The target, a nuclease-like protein from Hyphomicrobiales: MILAAFLALLLATPAAAQERIHALDGDTIAVGRERIRIIGLDAPETFDARCPAEKRLGDRATAAMRQMVAQGVSIERAGAKDRYRRTLARVHFRGRDVADIMIERGLAMPYDCLAGYCPRRIDWCAKLGG

The starting binder, a nanobody numbered sequentially along its chain: EVQLVESGGGLVQAGGSLRLSCAASGSISSIGIRGWYRQAPGKQRVVVASIFGNGSTYYSNSVKGRFTISRDNAKNTVYLQMNSLKPEDTAVYYCWLFSGDGQDYWGQGTQVTVSS

Backbone model:
């Protein structure tokens, strides 16, 4: 396509920024139609939150992810998908793992799958005292 | 409305200990998270330790094993026991309370300075 080639040529150095990257929530981003589940963290839900406390914290987590994505992130795909067909990836912001940044900001908890063992997702409402 | 009052900061030599306190006053419907953040000069405010409504805790890797968060529900107070302090622990420490209805409350901060 002439427009796509023209945009790619004009944005050669920021070609990754050409693709629409946006935050879906605090641990999921989209690159065009591709949904990426970020490895290393479990963030509270926003749209599927089960209590007001989860929604409020999830909204803050989503806003933080949106800000980092808007400033530019790099995506290191792991070569696998989860059961929901989301690409598993690590994401970096200014050379730092986004999962670590989110956890340091109090917007997520560590979530690691080791050797094929994934712990249960956090019940945020129970954890927050709901 | 809720007010958080911090105390216990100060100057201490490396290897020393401090105990921070944060008392909450006012009407709180429920408490989802209580915790401590710190902000070193020129850096973003980052979590140090949290205690959740169910009693579970979180510690950042930089303080795990040295700091202990605890609470006294009768006094609406959360504590941070800081042992084996290092110069890199120098920061303004903020108490944080996240209510079950999703509201944030912050203390005004207390300075902790660790000299070598």
């Amino acid at each position: 396509m002439i427009l796509a080639a023209f945009l790619a040529l004009l944005l050669a150095t920021p070609a990754a920024a050409q693709e629409r990257i946006h935050a879906l929530d605090g641990d999921t981003i989209a690159v065009g139609r591709e949904r990426i589940r970020i490895i290393g963290l479990d963030a509270p839900e926003t749209f599927d939150a089960r209590c007001p406390a989860e929604k409020r914290l999830g909204d803050r987590a989503t806003a933080a992810m949106r800000q980092m994505v808007a400033q530019g992130v790099s995506i290191e795909r792991a070569g696998a998908k989860d059961r929901y067909r989301r690409t598993l990836a690590r994401v970096h912001f200014r050379g730092r793992d986004v999962a670590d940044i989110m956890i340091e900001r109090g917007l997520a908890m560590p979530y690691d799958c080791l050797a094929g063992y994934c712990p249960r997702r956090i019940d945020w409402c129970a954890k927050l005292g709901g | 409305e809720v007010q958080l009052v911090e105390s216990g900061g100060g100057l201490v030599q490396a290897g020393g200990s401090l105990r921070l306190s944060c008392a909450a006053s006012g009407s709180i419907s429920s408490i989802g998270i209580r915790g401590w953040y710190r902000q070193a000069p020129g850096k973003q405010r980052v979590v140090v330790a949290s205690i959740f409504g169910n009693g579970s805790t979180y510690y950042s890797n930089s303080v795990k094993g040295r700091f202990t968060i605890s609470r006294d529900n009768a006094k609406n107070t959360v504590y941070l026991q800081m042992n084996s302090l290092k110069p890199e622990d120098t920061a303004v420490y903020y108490c944080w309370l996240f209510s079950g209805d999703g509201q944030d409350y912050w203390g005004q901060g207390t300075q902790v300075t660790v000299s070598s």

The site had three parts on the target. One was a helical patch of Ala53, Arg56, Leu57 and Arg60, initially met by the binder's CDR3. Another comprised helical Ile103, Glu104 and Arg105 with loop residues Gly106, Met109 and Pro110, met by the framework and CDR2. The third ran from helical Ala126, Lys127 and Leu128 into loop residue Gly129, near CDR1 and CDR2.

All structures and binding effects here were predicted by computation, and none was measured. Each trial edited the best design so far, called the reference, and was compared with it.

## Trial 1: Gly32Leu and Asn54Gly

In the binder, CDR1's Gly32 only grazed the target's Lys127 and Leu128, while CDR2's Asn54 lay against Lys127. With Gly32Leu and Asn54Gly together, the modelled interface improved, and both edits entered the reference.

Leu32 reached the target's Ala53, and Gly54 took over a backbone hydrogen bond to Lys127 from the binder's Gly53. CDR3 gained contacts with the target's Arg56 and Arg60, while those with Gly106 and between the binder's Phe52 and Met109 lapsed. Added nonpolar contact or a more flexible turn may have helped, but neither edit could be credited alone.

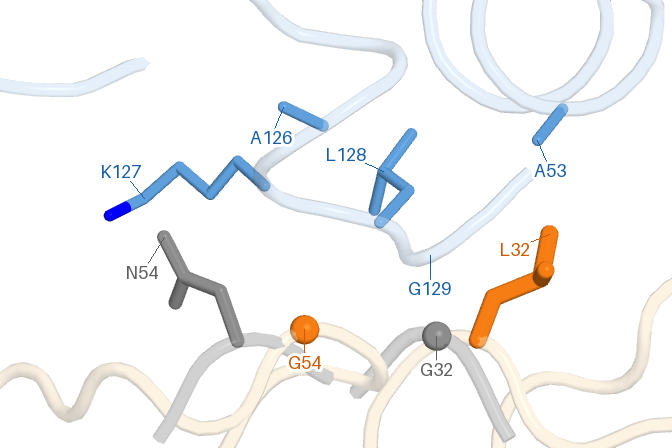
Gly32Leu and Asn54Gly near the target's Ala53 and Ala126 to Gly129, with old side chains gray, new ones orange and target residues blue. The close-ups each come from a single predicted structure, whose polar contacts are dashed; a bond that most other predictions lack is treated as absent in the text.

## Trial 2: Asp104Gln

The binder's Asp104, in CDR3, formed a salt bridge with the target's Arg60. Asp104Gln was predicted to stabilize the complex and was kept.

Gln104 hydrogen-bonded to Arg60 and also rested against it. The longer, neutral side chain may have gained more from this contact than it lost in charge attraction, since exposed salt bridges often contribute little.

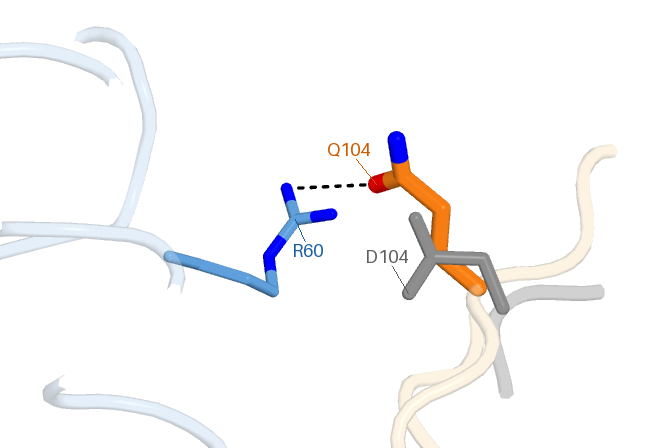
Asp104Gln beside the target's Arg60.

## Trial 3: Phe98Tyr

Phe98, in the binder's CDR3, lay against the target's Arg56, Leu57 and Arg60. Phe98Tyr came out far behind in the prediction, so phenylalanine stayed.

The variant could not be placed reliably on the target. Tyrosine adds only a hydroxyl, which suggested that the ring's tip had no spare room or no partner for a polar group.

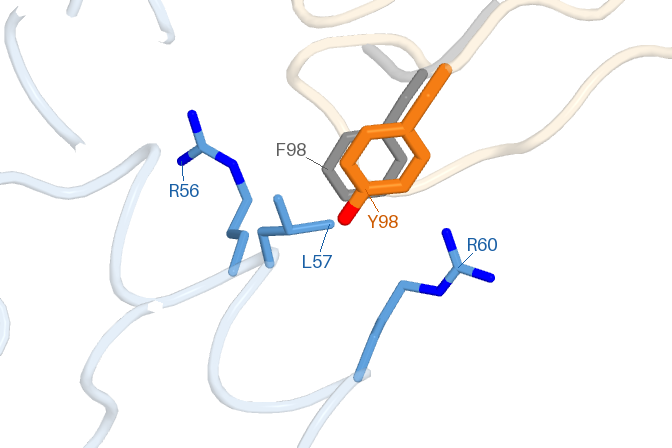
Phe98Tyr with the target's Arg56, Leu57 and Arg60.

## Trial 4: Phe52Leu

The binder's Phe52, in CDR2, rested on the target's Lys127. With Phe52Leu, the modelled interface deteriorated sharply, and the edit was dropped.

No dependable binding arrangement emerged. A flat ring can cover the hydrocarbon stem of a lysine, and the smaller, branched leucine perhaps could not reproduce that fit.

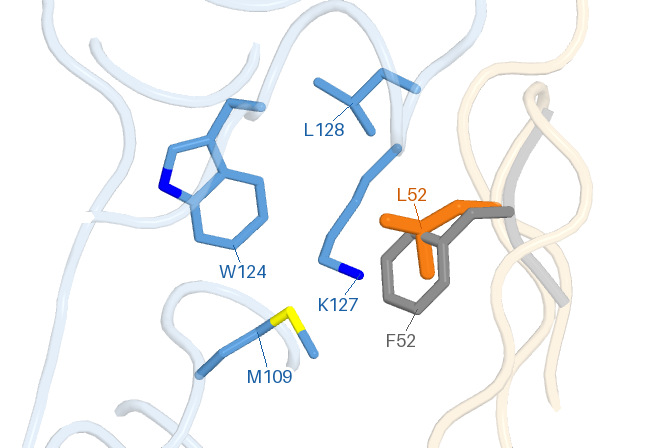
Phe52Leu with the target's Met109, Trp124, Lys127 and Leu128.

## Trial 5: Phe52Trp

Phe52Trp put a larger aromatic group in place of the binder's ring against the target's Lys127. It was predicted to destabilize the complex greatly, leaving the reference unchanged.

The binder's placement was again uncertain. Taken with the leucine result, this suggested that the position depended on phenylalanine's size and shape, beyond being greasy or aromatic.

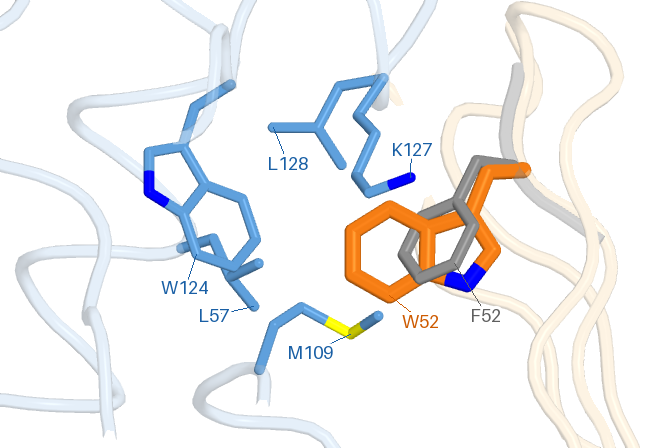
Phe52Trp with the target's Leu57, Met109, Trp124, Lys127 and Leu128.

## Trial 6: Tyr58Thr

Tyr58, in the binder's CDR2, contacted the target's Ile103 and Met109. Tyr58Thr fell far behind in the prediction and was discarded.

Thr58 reached only Met109. The binder's Val47 and Phe52 picked up the target's Arg105 and Leu128, respectively, but Tyr37 stopped leaning on Arg105, Val46 left the target's Glu104, and Val47 lost its backbone hydrogen bond to Glu104. Removing the ring apparently disturbed the framework's seating too.

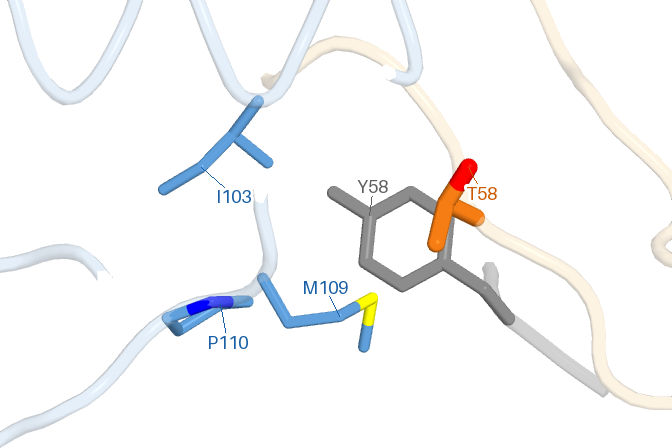
Tyr58Thr with the target's Ile103, Met109 and Pro110.

## Trial 7: Gly100Ser

The backbone of Gly100, in the binder's CDR3, hydrogen-bonded to the target's Arg56. Gly100Ser came out ahead in the prediction and joined the reference.

Ser100 made the same bond, so the contacts did not explain the gain. Serine may have steadied the loop, being less flexible than glycine.

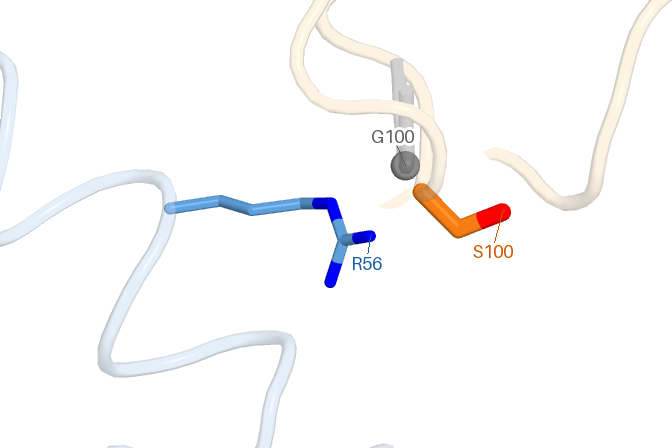
Gly100Ser beside the target's Arg56.

## Trial 8: Tyr58Thr with Ser100 present

In the updated reference, the binder's Tyr58 touched the target's Ile103, Met109 and Pro110. When Tyr58Thr was tried on this background, the modelled interface deteriorated greatly, and tyrosine remained.

Threonine again held only Met109, and the binder's Val46 again left the target's Glu104. New contacts from Val47 to the target's Arg105, and from Phe52 to Met109 and Leu128, did not compensate. Threonine was probably too short to span this nonpolar patch.

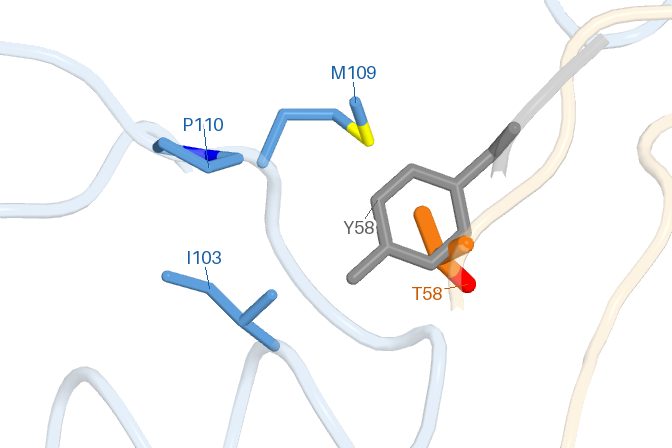
Tyr58Thr on the Ser100 background, with the target's Ile103, Met109 and Pro110.

## Trial 9: Leu32Tyr and Ser56Arg

The binder's Leu32 touched the target's Ala53, and its Ser56, in CDR2, hydrogen-bonded to the target's Lys127. Leu32Tyr and Ser56Arg together were predicted to destabilize the complex severely, and neither was kept.

The prediction gave no trustworthy arrangement. Tyrosine might have been too bulky, or arginine might have been repelled by Lys127, but the pairing left the cause unresolved.

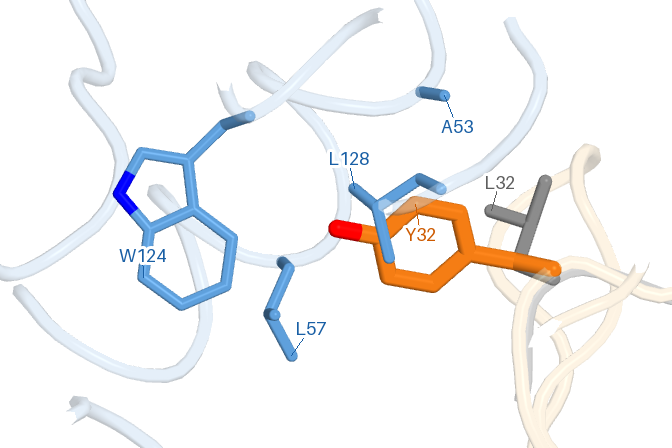
Leu32Tyr, with the variant laid onto the reference's pose, near the target's Ala53, Leu57, Trp124 and Leu128.

## Trial 10: Ile33Arg

Ile33, in the binder's CDR1, sat against the target's Leu57 and Leu128. Ile33Arg came out far behind in the prediction and was set aside.

How the variant would dock was unclear. A long, charged side chain was probably a poor match for two leucines, which could not offset the cost of taking its charge out of water.

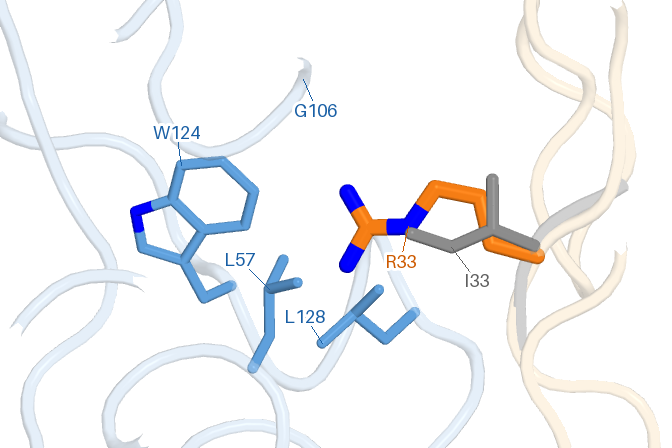
Ile33Arg, with the variant laid onto the reference's pose, near the target's Leu57, Gly106, Trp124 and Leu128.

## Trial 11: Tyr58Phe

Tyr58Phe removed the hydroxyl from the binder's ring beside the target's Ile103, Met109 and Pro110. The modelled interface improved, and this variant became the reference.

Phe58 kept Met109 and Pro110 but no longer reached Ile103, so added contact was not the explanation. Alongside the threonine results, this suggested that the ring was useful, while the hydroxyl was a burden on a nonpolar surface.

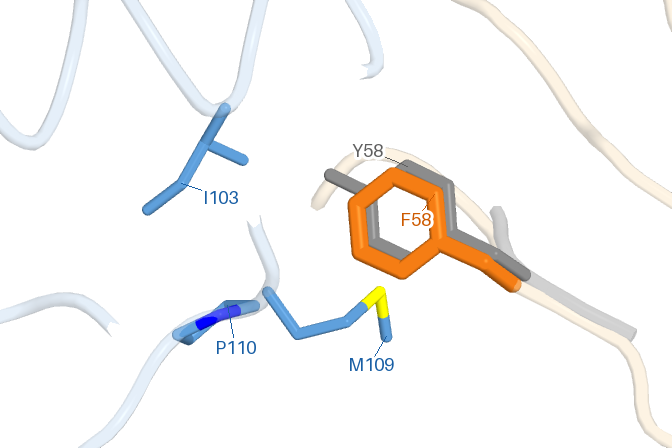
Tyr58Phe with the target's Ile103, Met109 and Pro110.

## Trial 12: Phe98Leu

The binder's Phe98 still lay across the target's Arg56, Leu57 and Arg60. Phe98Leu was predicted to destabilize the complex by a wide margin and was rejected.

No reliable complex was modelled. Leucine is nonpolar but lacks a flat face to lay against arginines. Since tyrosine had also fared badly, the patch seemed to need an unsubstituted ring.

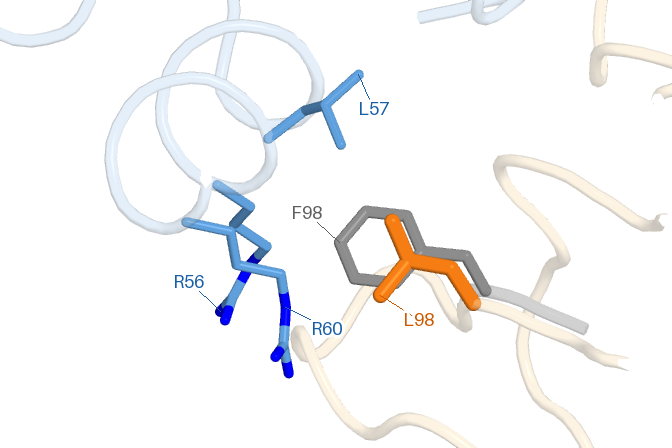
Phe98Leu with the target's Arg56, Leu57 and Arg60.

## Trial 13: Leu32Trp

Leu32Trp enlarged the binder's side chain that met the target's Ala53. The variant finished far behind in the prediction, and leucine was retained.

Its position on the target was uncertain. The rigid double ring may have been too large for the space beside that helix.

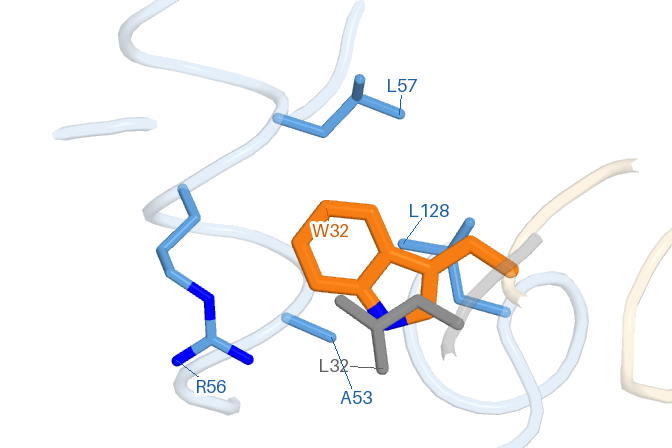
Leu32Trp with the target's Ala53, Arg56, Leu57 and Leu128.

## Trial 14: Gly53Tyr

Gly53, in the binder's CDR2, only brushed the target's Lys127, Leu128 and Gly129. With Gly53Tyr, the modelled interface deteriorated steeply, so glycine stayed.

The variant had no well-defined placement. Light contact need not mean free space: tyrosine could have crowded the target's helix end or distorted the binder's turn.

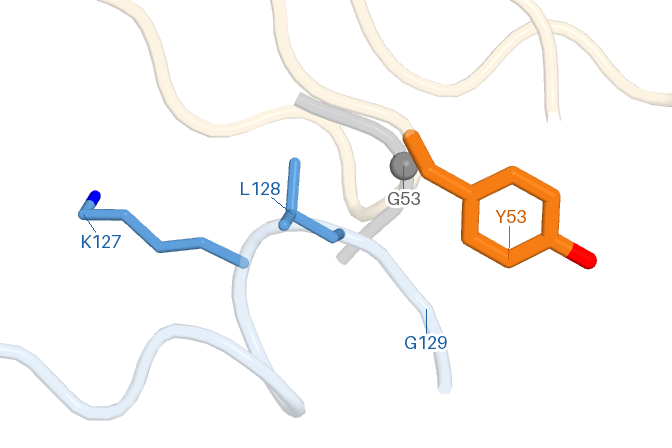
Gly53Tyr with the target's Lys127, Leu128 and Gly129.

## Trial 15: Leu32Gln

Leu32Gln put a polar side chain of similar size in place of the binder's leucine against the target's Ala53. It was predicted to destabilize the complex greatly and was not carried forward.

No credible docking arrangement resulted. Alanine's methyl group offers an amide no hydrogen bond. With the tryptophan result, this suggested that both moderate size and nonpolar character mattered here.

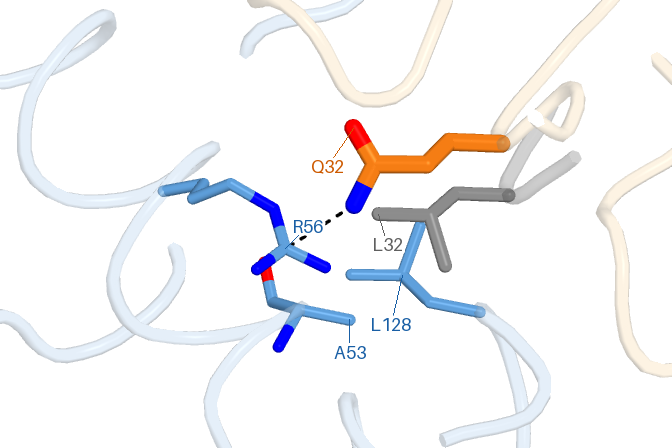
Leu32Gln with the target's Ala53, Arg56 and Leu128.

## What the target wanted

The overall best design, from trial 11: EVQLVESGGGLVQAGGSLRLSCAASGSISSILIRGWYRQAPGKQRVVVASIFGGGSTFYSNSVKGRFTISRDNAKNTVYLQMNSLKPEDTAVYYCWLFSSDGQQYWGQGTQVTVSS

It carried Gly32Leu, Asn54Gly, Tyr58Phe, Gly100Ser and Asp104Gln. It came out far ahead of the start in the prediction, with a confidently modelled interface.

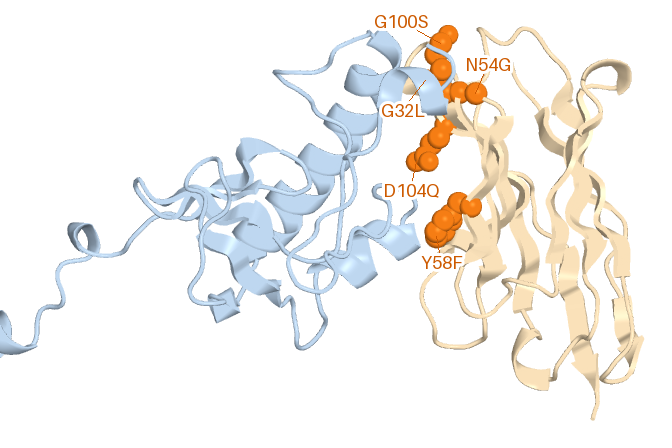
The whole final complex, with the target pale blue, the binder pale orange and side chains that differ from the start as orange spheres.

The predictions favored closely fitted nonpolar side chains. Three binder phenylalanines carried much of the interface: Phe52 on the target's Lys127, Phe58 on Met109 and Pro110, and Phe98 on Arg56, Leu57 and Arg60. Medium aliphatic residues suited CDR1, with Leu32 on the target's Ala53 and Ile33 on Leu57 and Leu128.

Around these, the predictions favored glycine at binder position 53, serine at 100 for the backbone bond to the target's Arg56, and neutral glutamine at 104 against Arg60. The binder's Gly54 and Ser56 hydrogen-bonded to Lys127, and its framework residues Tyr37, Val46 and Val47 held the target's Glu104 and Arg105, though none of these was varied alone.

On the binder, the predictions argued against losing the ring at 52, 58 or 98, adding bulk at 32, 52 or 53, and placing polar or charged groups at 32, 33 or the ring tips of 58 and 98.